Binding this site on a Chitinophaga nuclease poses a chemical problem: acidic side chains, which are costly to pull out of water, lie close beside aromatic and other nonpolar groups. The binder that must fit this mixed surface is a nanobody.

Target sequence: MQNHSLLEQLNNQIAGILFYSESEYPLTILEWGVLPAAGVQQKIAALHDVESQVVRSVDAVTFFDQICNPADPNDMPMVANAQRFHELYLFLKENLSDIQVSRVETGTSIPVYITGHQPDGTCIALATTSIES

Starting nanobody: EVQLVESGGGLVQAGGSLRLSCAASGRTSRIAATGWFRQAPGKERTFVARIFKRRGRTYYADSVKGRFTISRDNAKNTVYLQMNSLKPEDTAIYYCAAIVFRFLFYFETYWGQGTQVTVSS

Predicted structure:
């Protein structure tokens, strides 16, 4: 039985998985309260004190398809991590709406946000970092 | 492109030790992680160990935990595999593999030519 909080279930979904780029960062959960889906990029720009054009949208389906398709099926740690992301994406689609992926393109260290909305209009964000030199 | 050169393989008695080296050259700046796979005769290649370049996180296959240690010298673009308490079942060709980040979450793997490790009983 779940202790019936979406956030507790989401913590379980992200525990121990890593977002791979030139480095590897965990995912963390942020609660942004009531925030329209159209306002997500502006919220992110404000958090990082950047102009809105620095915050780039990424197609969520493409984002997850690429993470979930490791190049080498014999690389079991990468395959296991990809399976965890697949399960996370299914969880997000079942429980949240308006799934968006945003990148703050300020240099080598790129904040990445996966956001979605609960039925009551509150925005949940998963934050991580991509290292891209 | 990335070129990987392994060294350190050979014949060793059970219970012995070997140290493998993997030197990377070429366009090494986007290497995210370097590690080792092994392939025994007639079997699929399997993961052994990996170390991430920037933060040094390591991963080991369960079959080698506690016996093998992976380490790095980033100044030399070299990764090492210290193999202790070797067993006949560790006999395999060991391949160095570098995972290179391209873009948009796309990775490519570059492979060395392999080095034979033979553990006699």

All structures here are computed, and designs are judged on their predicted interfaces, with no affinities measured. Numbering runs sequentially along each chain rather than by an antibody scheme. Mutations are always in the binder, and each trial builds on the best design so far, the current lead.

What does F101L/T109Y do in CDR3? It makes a better predicted binder, which becomes the current lead. L101 keeps target S21 and E132 but loses E22. Where threonine had no steady contact, Y109 lies against target A71, D72 and D75 and hydrogen-bonds to D75. That added reach may explain the gain, though neither mutation is tested alone.

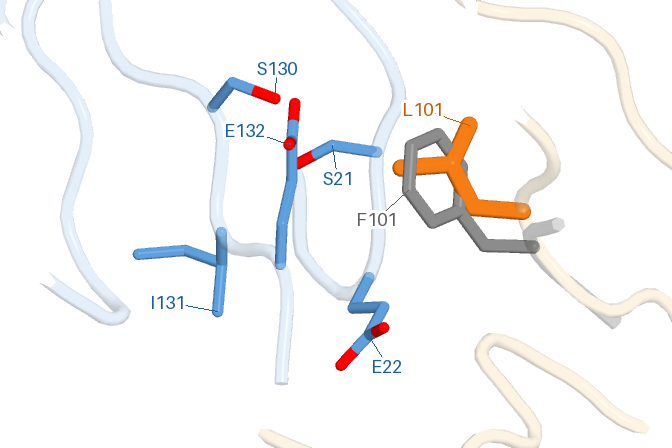
F101L near target S21, E22 and E132, with the old side chain gray, the new one orange and target residues blue. Throughout, dashed lines are the polar contacts of just the one model drawn; the text follows the consensus of the predictions, so the two can differ.

How does A32L/K53R/F105G/F107L fare? This is a better predicted binder, and all four mutations carry forward. In CDR1, alanine met only target E22, while leucine spans Y20 through S23; R53 grazes target E22. In CDR3, G105 gives up target F19 and F63, and L107 retains only target Y20. Broader coverage by L32 may outweigh these losses.

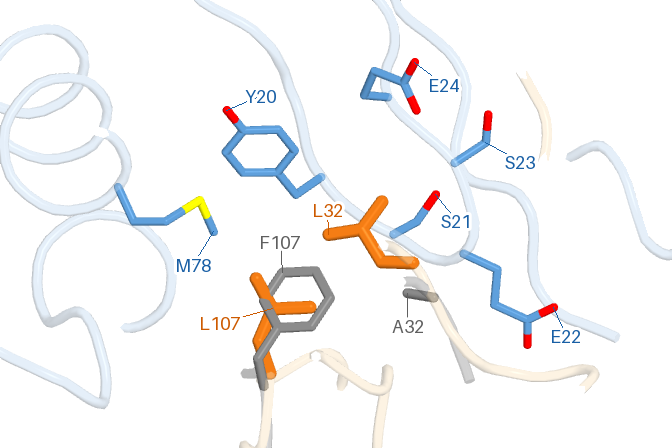
F107L and A32L with target Y20 through E24 and M78.

What follows from R50Y/R55H/L107Y/Y109F? A far poorer predicted binder results. It cannot be placed reliably, so its contacts are unknown. The mutations do remove the charge of R50 and the hydroxyl of Y109, both plausibly important for holding target D75.

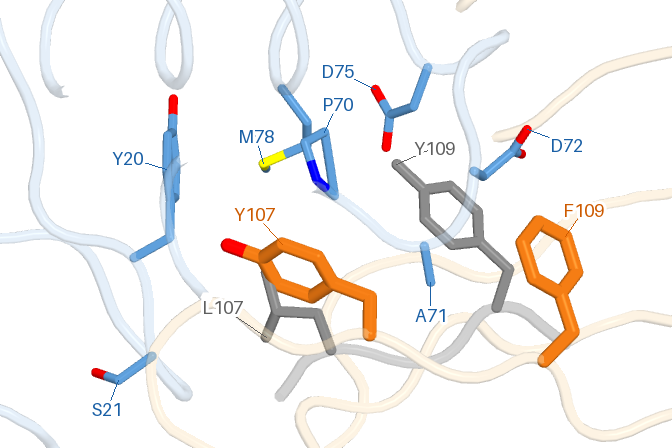
L107Y and Y109F with target Y20, A71, D72 and D75.

And F52L/R55S/Y109W? Compared with the current lead, it is a far poorer predicted binder, with no dependable pose to explain why. Previously, F52 and R55 in CDR2 met target E24, and Y109 hydrogen-bonded to target D75; any of these interactions could be disturbed.

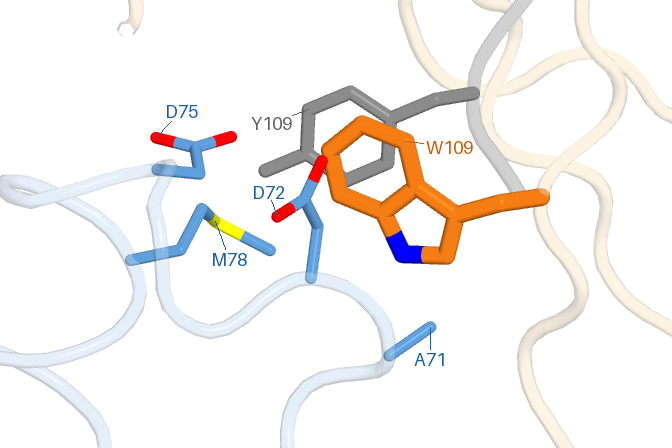
Y109W with target A71, D72, D75 and M78.

Where does I31V/L32P/L101S leave the design? It becomes a much poorer predicted binder. V31 loses a faint touch on target E22, P32 drops target Y20 and S23, and S101 drops target E132. The smaller side chains probably cover too little surface.

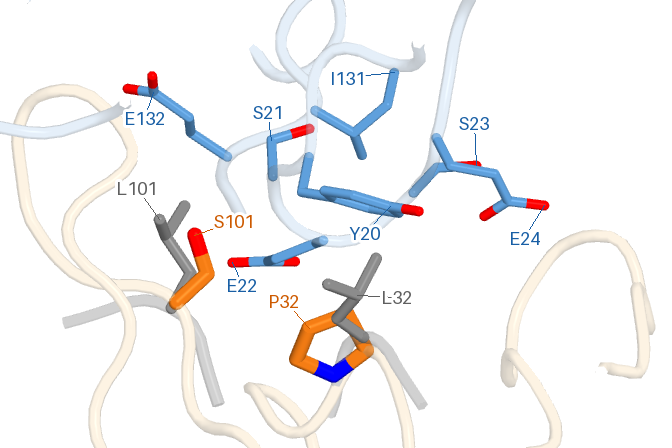
L32P and L101S with target Y20 through E24 and E132.

What happens with L32S/R53K? The variant is a poorer predicted binder. S32 hydrogen-bonds to the backbone of target S21 but loses Y20 and S23, while K53 loses a marginal contact with target E22. The polar bond seems not to replace leucine's packing.

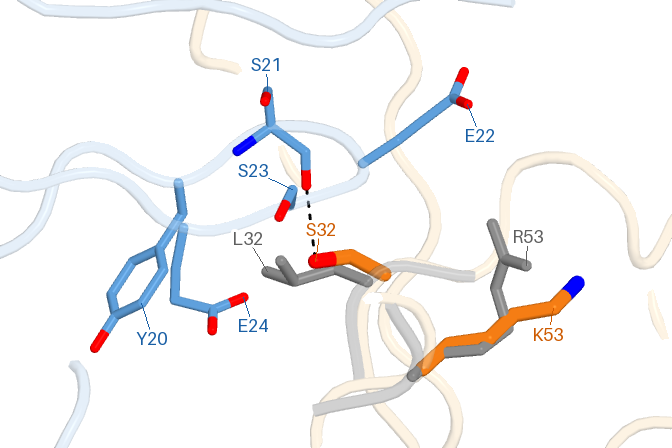
L32S and R53K beside target Y20 through E24.

How about L32N/R53L? This pair yields a far poorer predicted binder. N32 hydrogen-bonds to the target backbone at S21 and S23 but leaves Y20, and L53 has no steady partner. Burying an amide means shedding water, a cost these bonds may not repay.

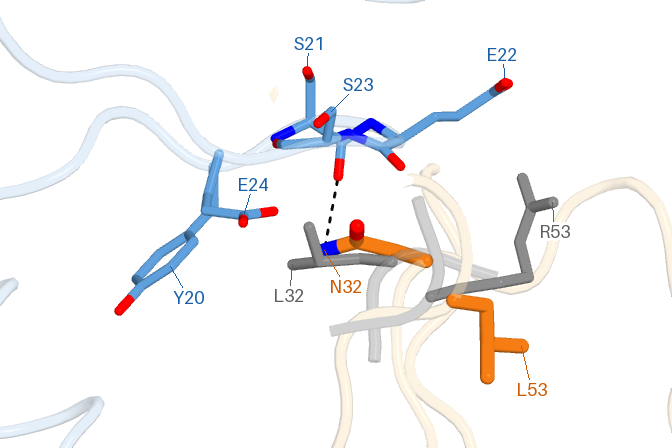
L32N and R53L beside target Y20 through E24.

What is the effect of R50I/G105D? The design is a far poorer predicted binder, and its placement is uncertain. Isoleucine cannot keep the salt bridge to target D75, and aspartate adds negative charge where glycine brushed target Q66. Either could hurt against an acidic site.

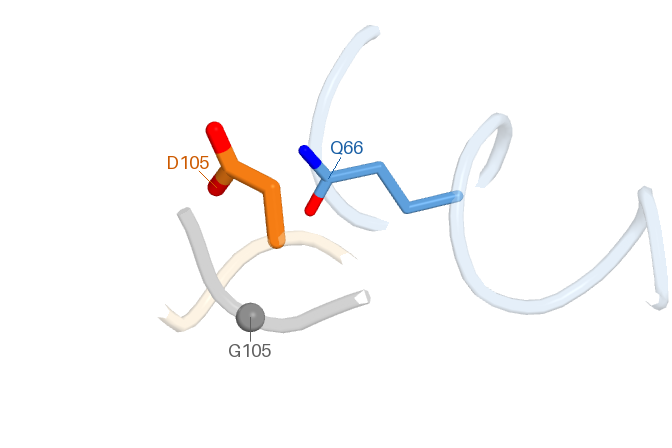
G105D near target Q66, with the variant laid onto the earlier design's pose.

What comes of A33G/I99M/F103G? A better predicted binder emerges and becomes the current lead. G33 makes no steady contact, M99 meets target M78 as isoleucine did, and G103 only grazes target Q66. These contacts explain little. The glycines may let the loops settle differently, since binder R50 now reaches target M78 and R55 hydrogen-bonds to target Y25.

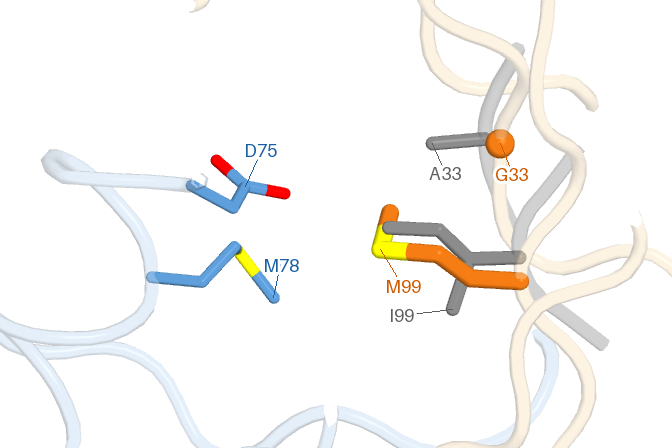
I99M and A33G with target D75 and M78.

How does I31H/Y106R/Y109R compare? It is a much poorer predicted binder. H31 stays peripheral. Y106 lay against target Q66, N69 and A71, whereas R106 merely skims Q66. R109 forms a salt bridge with target D75 but loses A71, suggesting that added charge does not make up for the tyrosines' broad rings.

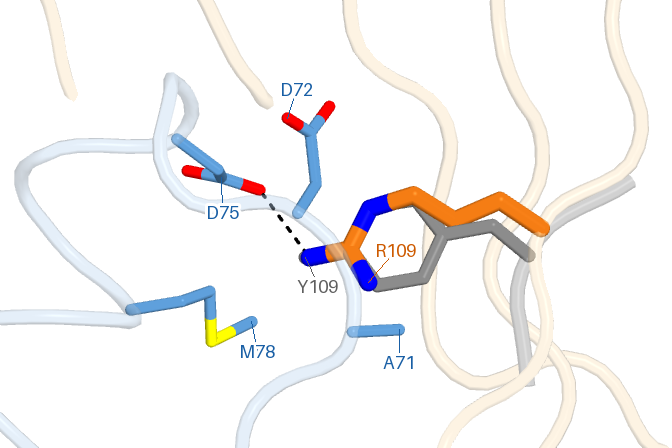
Y109R with target A71, D72, D75 and M78.

What does L32I/R50K/F52I/L107H bring? The outcome is a far poorer predicted binder. I32 keeps leucine's partners, and H107 adds a hydrogen bond to the backbone of target S21. K50 still pairs with target D75 but loses M78, while I52 loses target Y20. Lost CDR2 packing is a plausible cause.

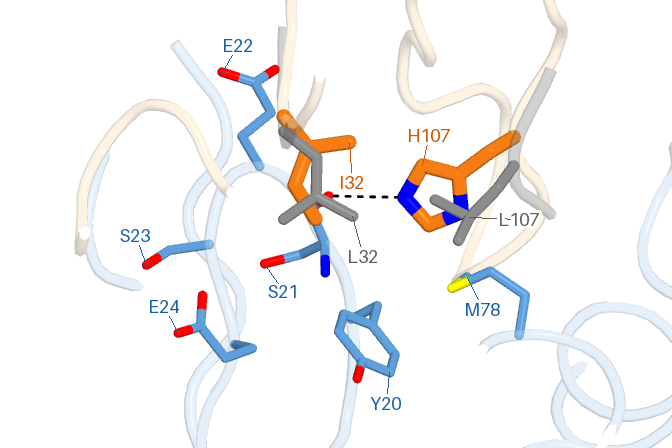
L32I and L107H with target Y20 through E24 and M78.

What if the mutations are F52P/Y59V/L101S/L104M? They produce a far poorer predicted binder. V59 gains target P77, but P52 loses target Y20 and S101 trades target E132 for E22. L104 nestled against target V58, F63 and R103, where methionine makes only glancing contact. Packing appears to loosen in several places.

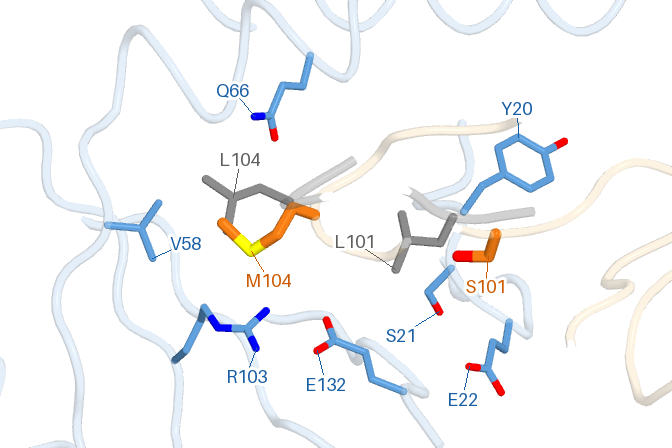
L104M and L101S with target S21, E22, V58, Q66, R103 and E132.

How does R54S/L101F turn out? This too is a much poorer predicted binder. S54 hydrogen-bonds to target S23 but forfeits arginine's salt bridge to E22 and its contact with I131. F101 gains target E22 as binder L32 loses target S21 and E22, so the ring may crowd its neighbor.

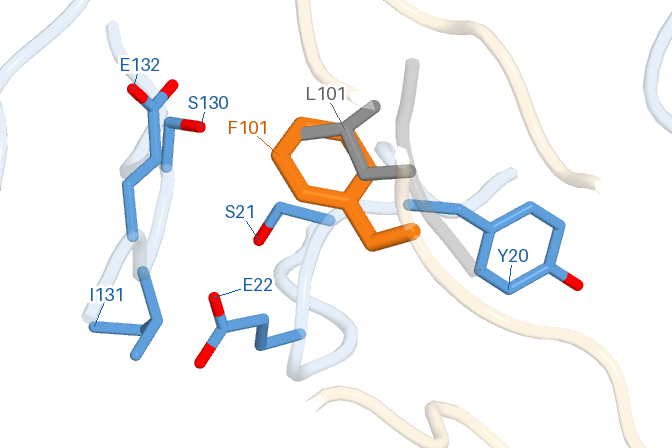
L101F with target S21, E22 and E132.

Where does F52L/Y59H/G103E stand? It is a poorer predicted binder than the current lead. L52 loses target Y20, H59 gains target P77, and E103 remains at the fringe of target Q66. Binder L104 also loses target F63, R103 and its hydrogen bond to Q66, perhaps because replacing the adjacent glycine reshapes CDR3.

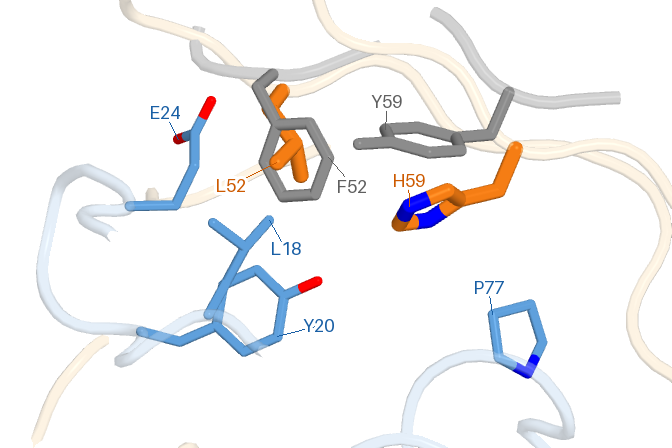
F52L and Y59H with target L18, Y20, E24 and P77.

What about R30K/R55W/L101F? The combination gives a poorer predicted binder. K30 preserves the salt bridge to target E22, while W55 exchanges target Y25 for a hydrogen bond to S23. With F101 present, L32 again loses target S21 and E22, supporting the idea of crowding.

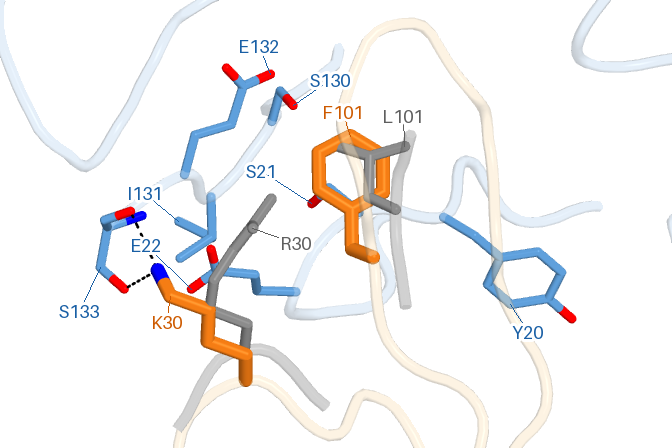
L101F and R30K with target S21, E22, E132 and S133.

What results from L32M/G105Y/Y106L/L107F? The nanobody becomes a poorer predicted binder. Y105 reaches target F19, F63 and I67 and hydrogen-bonds to target R103, and F107 adds target S21. However, M32 loses target S23 and L106 loses target N69 and A71, which may outweigh those gains.

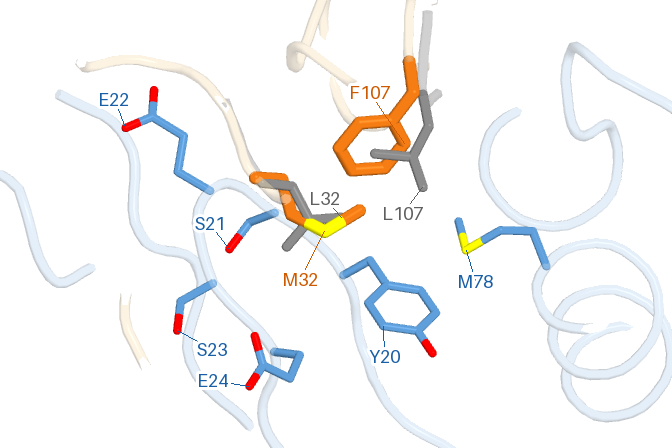
L32M and L107F with target Y20 through E24 and M78.

How does the design respond to F52W/R102Y/G105N/Y106G? It is a far poorer predicted binder. W52 shifts from target E24 to M78, Y102 has no steady contact, and N105 gains target F19, F63 and I67. G106 surrenders tyrosine's packing, and binder R30 loses its salt bridge to target E22; both losses may contribute.

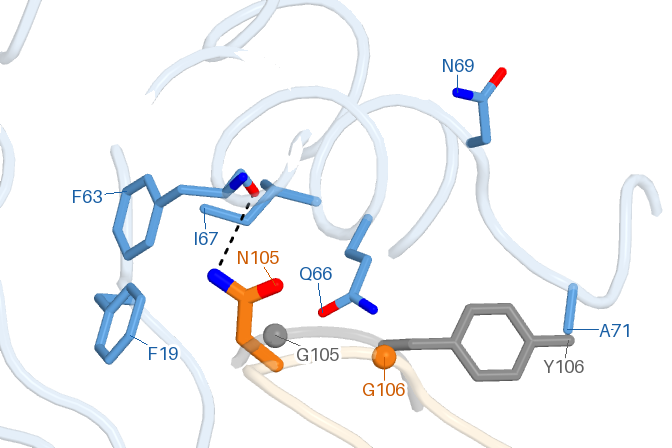
G105N and Y106G with target F19, F63, Q66, I67, N69 and A71.

What does L32V/L104G/Y106L do? It leaves a much poorer predicted binder. V32 holds only target S21, G104 loses target V58, F63 and R103, and L106 has no steady partner. Shrinking all three side chains probably removes too much packing.

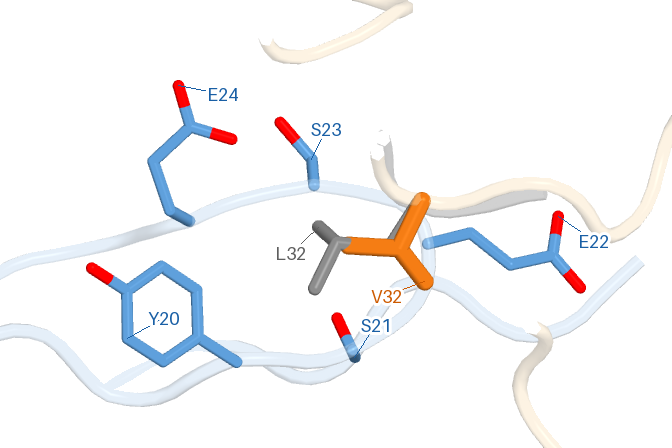
L32V beside target Y20 through E24.

The best design overall carries A32L/A33G/K53R/I99M/F101L/F103G/F105G/F107L/T109Y. It is a far better predicted binder than the start, with a confidently modelled interface.

Final sequence: EVQLVESGGGLVQAGGSLRLSCAASGRTSRILGTGWFRQAPGKERTFVARIFRRRGRTYYADSVKGRFTISRDNAKNTVYLQMNSLKPEDTAIYYCAAMVLRGLGYLEYYWGQGTQVTVSS

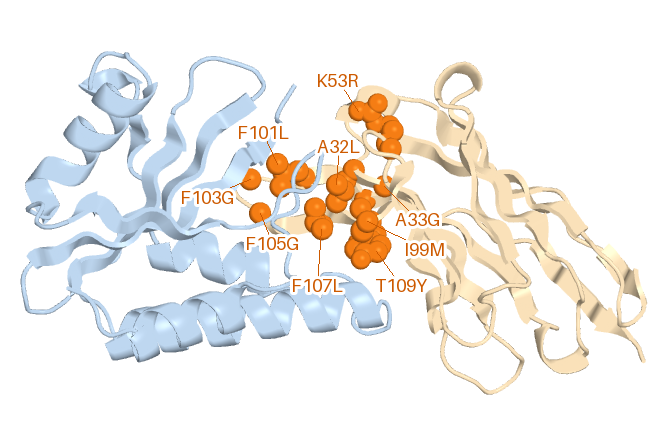
The final complex, with the target pale blue, the binder pale orange and side chains that differ from the start as orange spheres.

Against this target, the predictions favor arginines at binder positions 30, 45, 50, 54 and 55, facing the acidic target residues E22, E24, D72 and D75. They also favor close nonpolar packing: L32, F52, L101 and L107 along the target loop from Y20 to E24, M99 on target M78, and L104 against target V58 and F63. Tyrosines at binder positions 106 and 109 suit the target stretch from Q66 to D75, while glycines at 33, 103 and 105 may give the loops room.

Because mutations come in groups, these individual preferences are inferences. The predictions argue against small or polar residues at binder position 32, phenylalanine or serine at 101, replacing R50, F52, R54 or L104, and trading the tyrosines' packing for extra charge.